The binder covers a surface of a GCN5-related N-acetyltransferase from Bacillota that comprises a helix bearing acidic side chains, several strands, and loops rich in aromatic residues. The binder itself is a helical minibinder of 87 residues.

Target sequence: MLDKTIPYYHVLMKREEGKTLSKFVLPAQFKFTLFKPGDEKEWAEIETSVAEFNRAVDALVYFQNDYLPYIKELERRCLFIENNEGLKVATLTIWWCYTGVRRDPWIHWVAVRPEYQGLGLGKALVYEGLRRLLEIEGDGNVYLHTQTWSYKAIGIYKKSGFEITQEKGLGGFQNCDYHKAMELLKKYL

Starting binder sequence: MRRDLTTRQLRGLAKAFQSDFAPNMSKSTVFSVLYAFLQHYGIPTEEREEWHEDYENGEEELDEDDVDEDDPEFRALAYRARGFLRA

Here is the predicted structure of the unmutated complex.
């Protein structure tokens, strides 16, 4: 859940290699599934439902530009949670990015439909996503980008082994707001 | 025909990105994110040596209305830049 009543500051989180990951059981009546061609619409609906895009068509255009060229990777990397009626209600993509020549695994586009929040699905999604990420990529550092509006999600990421870092972000960008984010988050974490 | 992003378009993109997606992000961080995004995807721009220094020092004004928000190509570009920042 986003709390937009506080300032927006960017947050980079890193999970160092070698950490253990507790297993987390998915709540009853839900199951994990992987992306299949045609699921673009449901991905777009989930991300739009949490206001990451203004319209589902905007999310589809993003998917077409940035994900569709790698559709075979999505079949093992784009994770959904389905309810017992076959509706996809949450998603997380196991991705990668480059900081110069260094390739890093990234957790990308995490979302849970508002109607399904507060049920432990976000935690289940992150823990299972990490388990699959480590299977695909091997034991190593993992990164994610987030921001102060999602401090509740930051709590989930911390429990799974992520810590906030002052390292350069994706593509080597500088986060000049690191100290402002850390000061603000003292109030909410 | 190839179309490089102009300096005015880059200012507009920076303003739209900050205003629409990251309202408290510092100008230094906005510039750094957009520069990294454009480099990563090989998106051509009009380049001048001093352009990066102006943005890093906060000397460029981000309040100009140089961007047509309804331009589908430009709107798509802004969302791609946001994707750099999403877990």
């Amino acid at each position: 859940m986003l709390d937009k009543t506080i300032p927006y500051y960017h947050v980079l989180m890193k999970r160092e290699e070698g950490k253990t990951l507790s297993k987390f059981v998915l709540p009853a009546q839900f199951k994990f599934t992987l992306f299949k061609p045609g699921d673009e619409k449901e991905w777009a609906e989930i991300e739009t439902s949490v206001a990451e895009f203004n319209r589902a068509v905007d999310a589809l255009v993003y998917f077409q530009n940035d994900y569709l060229p790698y559709i075979k990777e999505l079949e093992r990397r784009c994770l959904f949670i389905e309810n017992n009626e076959g509706l996809k209600v949450a998603t997380l993509t196991i991705w990668w990015c480059y900081t110069g020549v260094r390739r890093d695994p990234w957790i990308h586009w995490v979302a849970v439909r508002p109607e399904y929040q507060g049920l432990g699905l976000g935690k289940a999604l992150v823990y299972e996503g990490l388990r699959r990420l480590l299977e695909i990529e091997g034991d190593g550092n993992v990164y994610l980008h987030t921001q102060t509006w999602s401090y509740k999600a930051i709590g989930i990421y911390k429990k799974s082994g992520f810590e906030i870092t002052q390292e350069k972000g994706l593509g080597g960008f500088q986060n000049c707001d690191y100290h402002k984010a850390m000061e603000l988050l003292k109030k909410y974490l | 025909m190839r179309r490089d992003l102009t300096t005015r378009q880059l200012r507009g993109l920076a303003k739209a990105f900050q205003s629409d997606f990251a309202p408290n992000m510092s100008k230094s961080t906005v510039f750094s994110v957009l520069y990294a995004f454009l480099q990563h995807y090989g998106i051509p721009t009009e380049e001048r040596e001093e352009w990066h220094e102006d943005y890093e020092n906060g000397e460029e004004e981000l309040d100009e209305d140089d961007v047509d928000e309804d331009d589908p190509e430009f709107r798509a570009l802004a969302y791609r830049a946001r994707g750099f920042l999403r877990a």

In the starting design, binder helix 4 lies along target D58 to D66, and the tail that follows reaches target W109 and H145. Binder helix 2 meets the target loop around F173, while the binder loop at positions 22 to 26 spans target Y8 and D177. All structures here are predicted, and every effect on binding is computed from them rather than measured. Each candidate is compared with its parent, the best design up to that point, and mutations always refer to the binder.

## Candidate 1: positions 40 and 76

With H40->N/A76->L, the modelled interface improves. H40, in helix 2, only grazes target C97 and Y98, whereas N40 hydrogen bonds to the Y98 backbone. In helix 4, the small A76 hardly reaches target V61 and N65, but leucine rests against both and against Y62. Either the added polar bond or the fuller hydrophobic contact could account for the gain. Both mutations are carried forward.

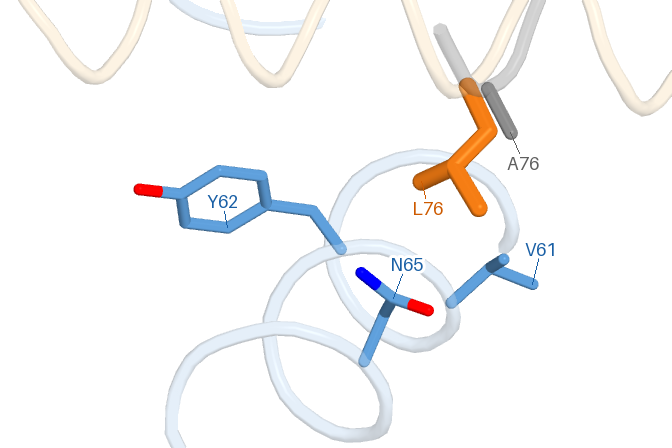
A76->L beside target V61, Y62 and N65, with the old side chain in gray, the new one in orange and target residues in blue. The close-ups each come from a single predicted structure, whose polar contacts are dashed; a bond that most other predictions lack is treated as absent in the text.

## Candidate 2: position 39

Q39->R ranks about level with the parent. The glutamine in helix 2 has no persistent target contact, and the longer arginine reaches the backbone of target G171 with a hydrogen bond. That bond may only repay the cost of ordering a flexible side chain. The parent is retained.

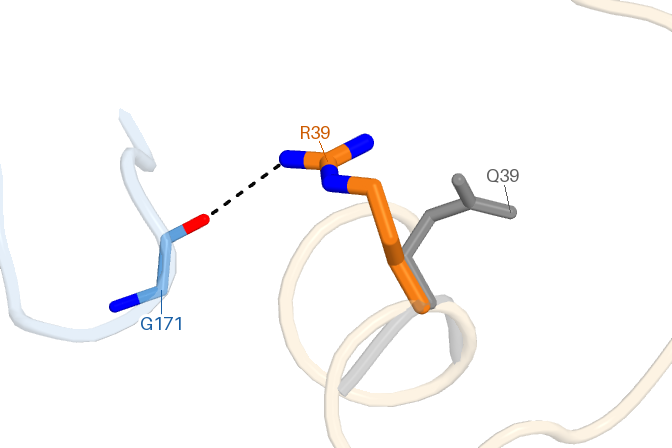
Q39->R with target G171.

## Candidate 3: position 80

R80->F ranks far worse than the parent. R80, in helix 4, lies against target Y62 and forms a salt bridge with D66. The phenylalanine variant cannot be placed reliably on the target, so its contacts are unknown. A reasonable inference is that this acidic site favors a positive partner, which an aromatic ring cannot supply.

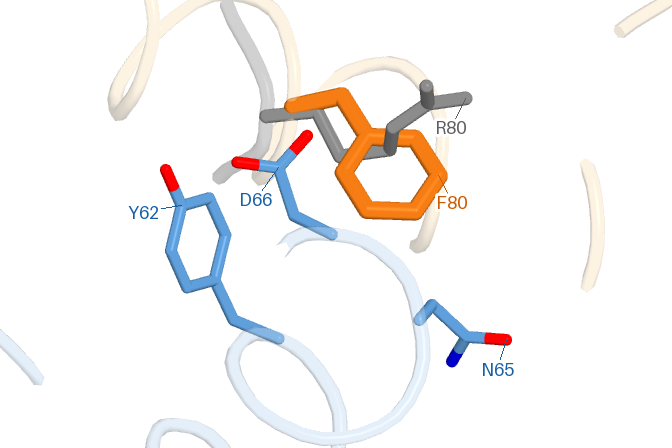
R80->F with target Y62, N65 and D66.

## Candidate 4: positions 82 and 86

R82->S/R86->N is predicted to destabilize the complex greatly. Both arginines form salt bridges with target E52, and R82 also hydrogen bonds to its backbone. The shorter, neutral replacements leave E52 behind: S82 only brushes target W109, while N86 stays against that ring. Lost charge pairing is the likely cause, although the share of each position is unresolved.

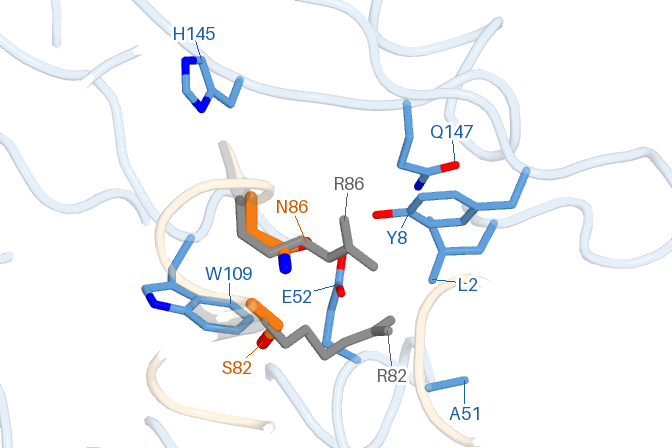
R82->S/R86->N with nearby target residues, including E52 and W109.

## Candidate 5: positions 4 and 82

The D4->R/R82->K candidate scores above its parent. K82 preserves the salt bridge and backbone hydrogen bond to target E52 and adds close contact with that residue, so lysine may fit the space better. Position 4, in a loop, has no lasting target contact before or after its charge is reversed, though an indirect effect is possible. Neither mutation is tested alone, and both enter the new parent.

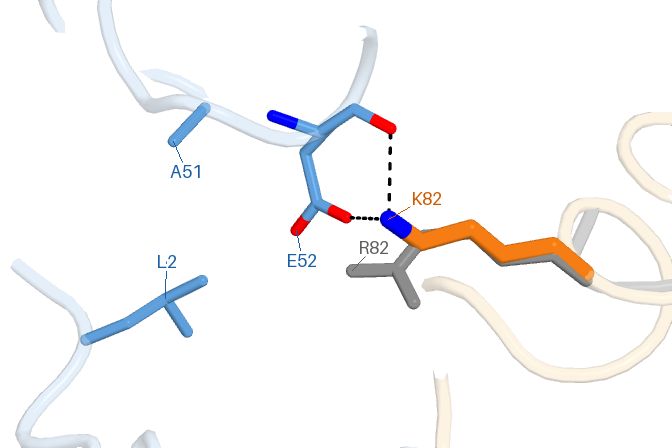
R82->K with target L2, A51 and E52.

## Candidate 6: position 78

A78->L is expected to enhance affinity. Neither residue holds a contact with the target, so the contacts do not explain the gain. Leucine might support helix 4 within the binder's own fold. The mutation is kept in the parent.

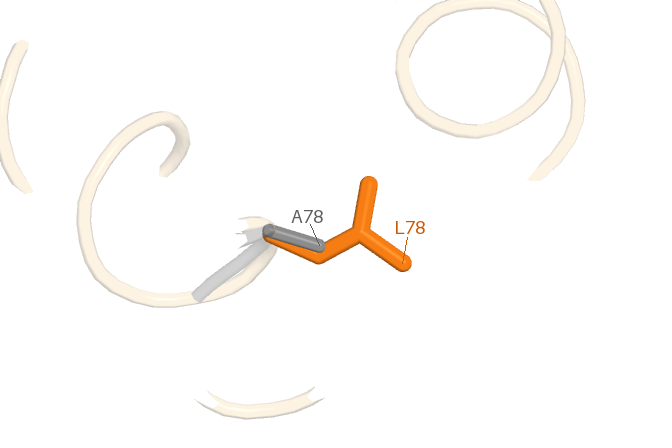
A78->L, with no target residue near enough to be drawn.

## Candidate 7: positions 84 and 87

The modelled interface deteriorates with F84->L/A87->S. L84 retains both the contact with target F173 and the backbone hydrogen bond to H145. At the binder's terminus, S87 adds hydrogen bonds to the backbones of target I107 and H145 but lacks alanine's contact with Y157. Binder N40 also loses its bond to target Y98. Burying a hydroxyl or removing an aromatic ring may cost more than the new bonds return.

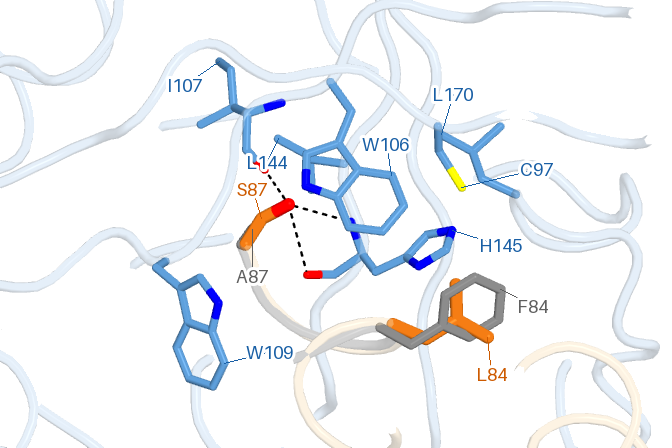
F84->L/A87->S among target residues including I107, L144 and H145.

## Candidate 8: position 41

Y41->R leaves predicted affinity essentially unchanged. In the parent, this helix 2 tyrosine only skims target D66 and W106, whereas arginine forms a salt bridge with D66. Because binder R80 already pairs with that aspartate, another positive charge may add little. The mutation is not adopted.

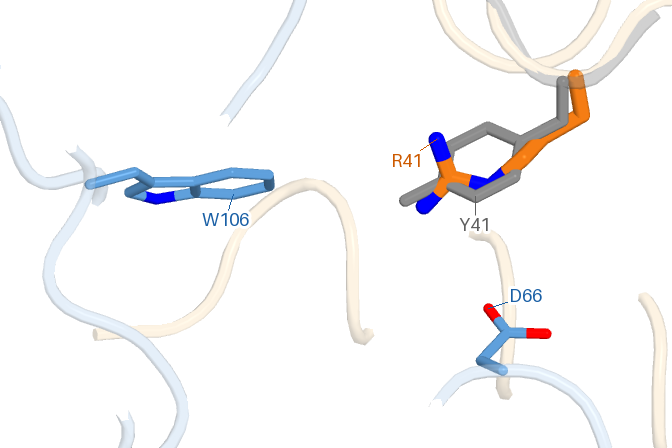
Y41->R with target D66 and W106.

## Candidate 9: position 33

V33->L scores below the parent. Both side chains reach target F173 from helix 2, but with leucine present, binder F84 loses its contact with F173 and its backbone hydrogen bond to target H145. New contacts, including one between binder F84 and target C97, evidently do not compensate. The larger residue plausibly crowds the hydrophobic cluster around F173.

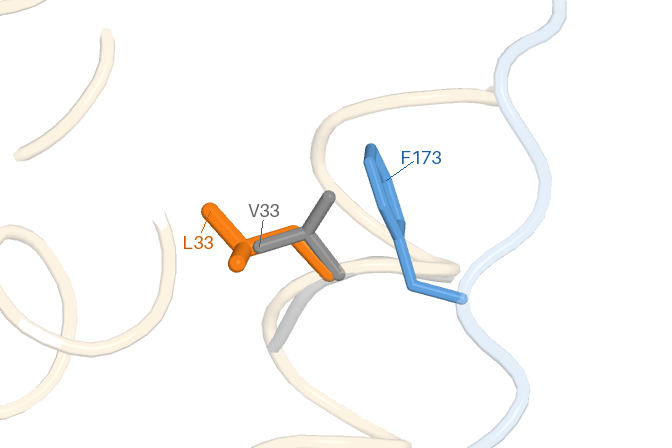
V33->L with target F173.

## Candidate 10: position 79

Y79->L is expected to reduce affinity. The helix 4 tyrosine sits against target F53 and D58 and hydrogen bonds to the N54 backbone. Leucine keeps the packing but has no hydroxyl for the bond, and binder L76 and R80 lose touch with target V61 and Y62, respectively. The tyrosine therefore seems to help seat the helix.

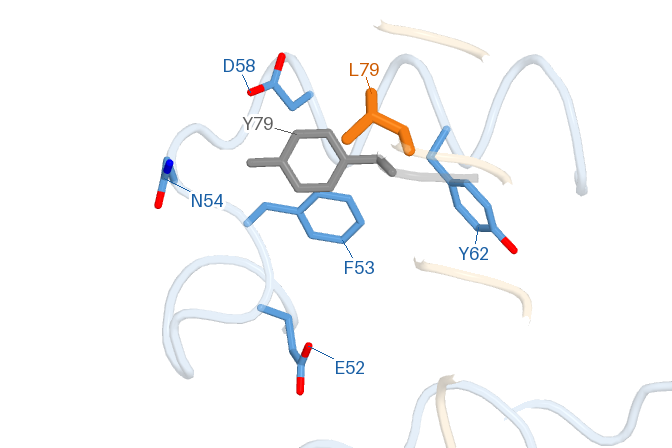
Y79->L with target E52, F53, N54, D58 and Y62.

## Candidate 11: positions 39 and 41

Combining Q39->R/Y41->R produces no appreciable change in rank. As in the single mutants, R39 bonds to the backbone of target G171 and R41 pairs with target D66, where the original residues make little or no contact. Mutations that are neutral separately remain so together here, and the parent stands.

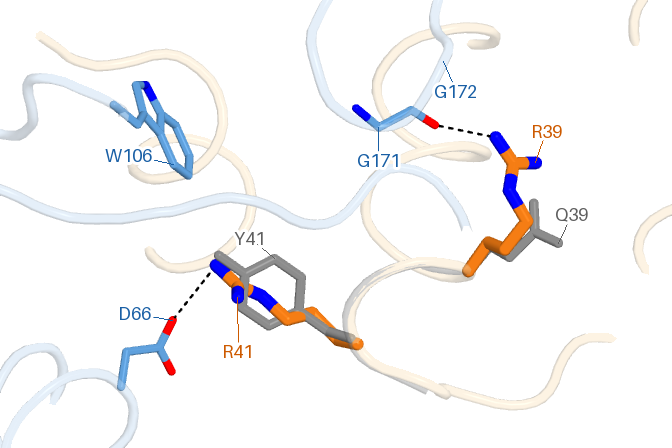
Q39->R/Y41->R with target D66, W106, G171 and G172.

## Candidate 12: positions 7 and 35

T7->K/Y35->F ranks worse than the parent. Neither position 7 in helix 1 nor position 35 in helix 2 engages the target consistently, before or after mutation. Elsewhere, binder K82 and L85 gain contacts with target W109 and H10, respectively, which leaves the decline unexplained.

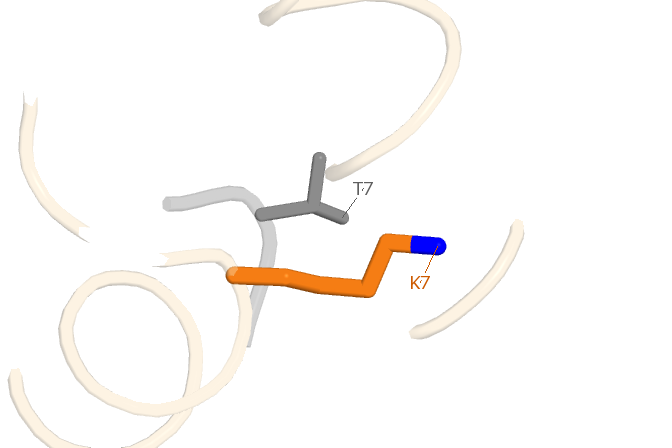
T7->K, with no target residue within drawing distance.

## Candidate 13: positions 33 and 86

V33->D/R86->H is predicted to destabilize the complex. D33 still touches target F173, but places a carboxylate in a hydrophobic setting. H86 keeps a hydrogen bond to target Y8 and meets T146 and Q147, while giving up arginine's salt bridge with E52 and its contacts with W109. Binder S26 also loses its bonds to target D177. Either mutation could be responsible.

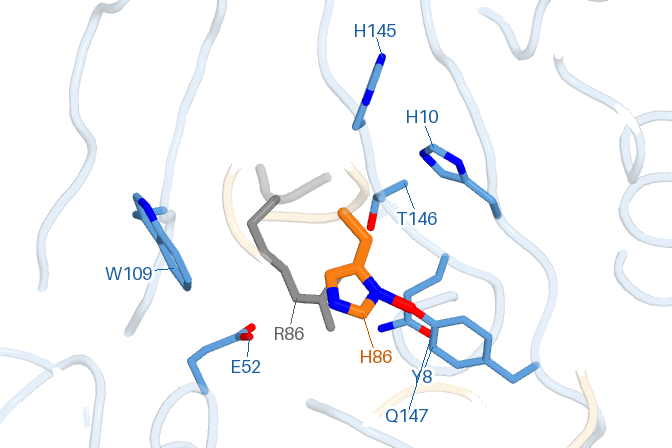
R86->H among target residues including Y8, E52, W109, T146 and Q147.

## Candidate 14: position 35

On its own, Y35->F scores about the same as the parent and is not kept. Neither ring has a stable target contact, so the hydroxyl appears dispensable. By inference, the decline in candidate 12 arises from T7->K, alone or in combination with this mutation.

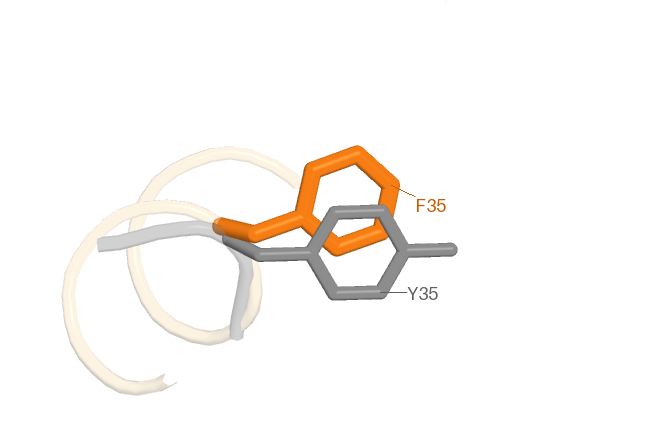
Y35->F, with no target residue close enough to appear.

## Candidate 15: positions 29 and 80

Under T29->I/R80->S, the modelled interface deteriorates sharply. I29 exchanges threonine's hydrogen bond to the target C176 backbone for packing against F173, C176 and D177, and binder S26 and S32 lose their hydrogen bonds to the same loop. S80 can hydrogen bond to target D66 but forfeits the salt bridge and the contact with Y62. The result agrees with candidate 3 in suggesting a need for R80, although the disrupted loop bonds may also contribute.

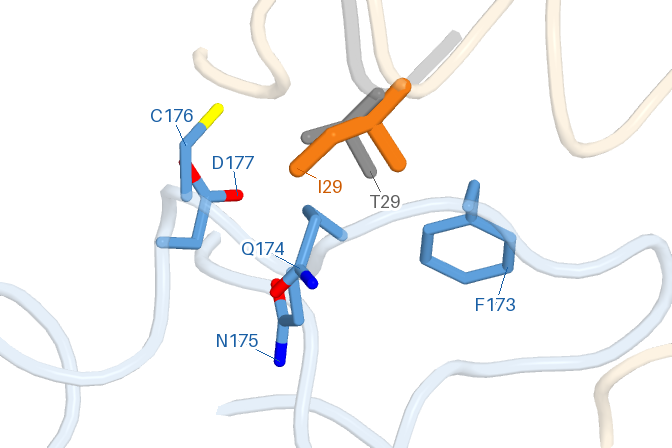
T29->I beside the target loop from F173 to D177.

## Candidate 16: positions 26 and 79

The S26->Y/Y79->K candidate scores far below the parent. Y26 lies against target C176, D177 and K180 and keeps the backbone hydrogen bond to D177, but serine's side-chain bond is gone. K79 forms a salt bridge with target D58 while losing F53 and N54. Binder R75 loses its own bridge to D58, so the new charge pair may merely replace an existing one. The effects of the two mutations cannot be separated.

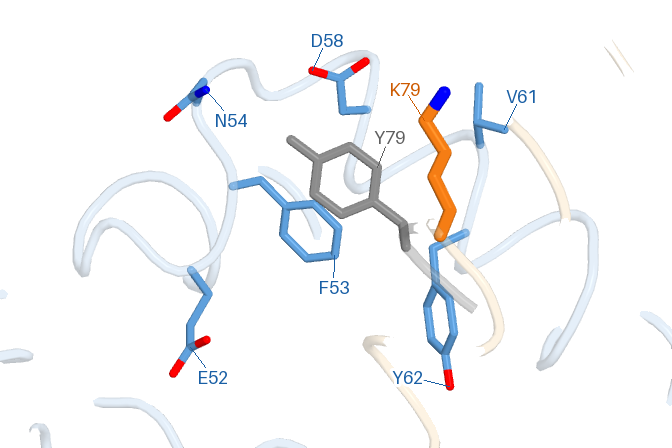
Y79->K with target residues including F53, N54 and D58.

## The resulting design

The best design overall is candidate 6, which carries D4->R/H40->N/A76->L/A78->L/R82->K. It ranks far better than the starting design, and its interface is predicted with confidence.

Final binder sequence: MRRRLTTRQLRGLAKAFQSDFAPNMSKSTVFSVLYAFLQNYGIPTEEREEWHEDYENGEEELDEDDVDEDDPEFRLLLYRAKGFLRA

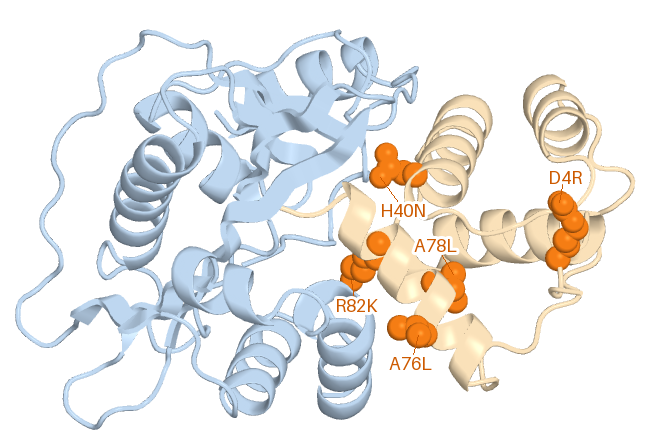
The whole final complex, with the target in pale blue, the binder in pale orange and side chains that differ from the start as orange spheres.

The predictions favor a binder whose helix 4 and tail match the target's acidic residues: R80 against target D66, and K82 and R86 around target E52. They also favor tyrosine at binder position 79, which combines packing with a hydrogen bond to the target backbone. Leucine at 78 helps without a steady target contact. Binder L76, against target V61 and N65, and N40, bonded to target Y98, are supported only as a pair, as are R4 and K82.

Around target F173, the models prefer a compact hydrophobic valine at binder position 33. Evidence from paired mutations further supports keeping the small hydroxyl residues S26 and T29 for hydrogen bonding to that target loop, and F84 and A87 near target H145. The changes to avoid, by these predictions, are those that remove established salt bridges, crowd or charge the cluster at target F173, or trade side-chain hydrogen bonds for bulk. Extra arginines at binder positions 39 and 41 add contacts but bring no predicted benefit.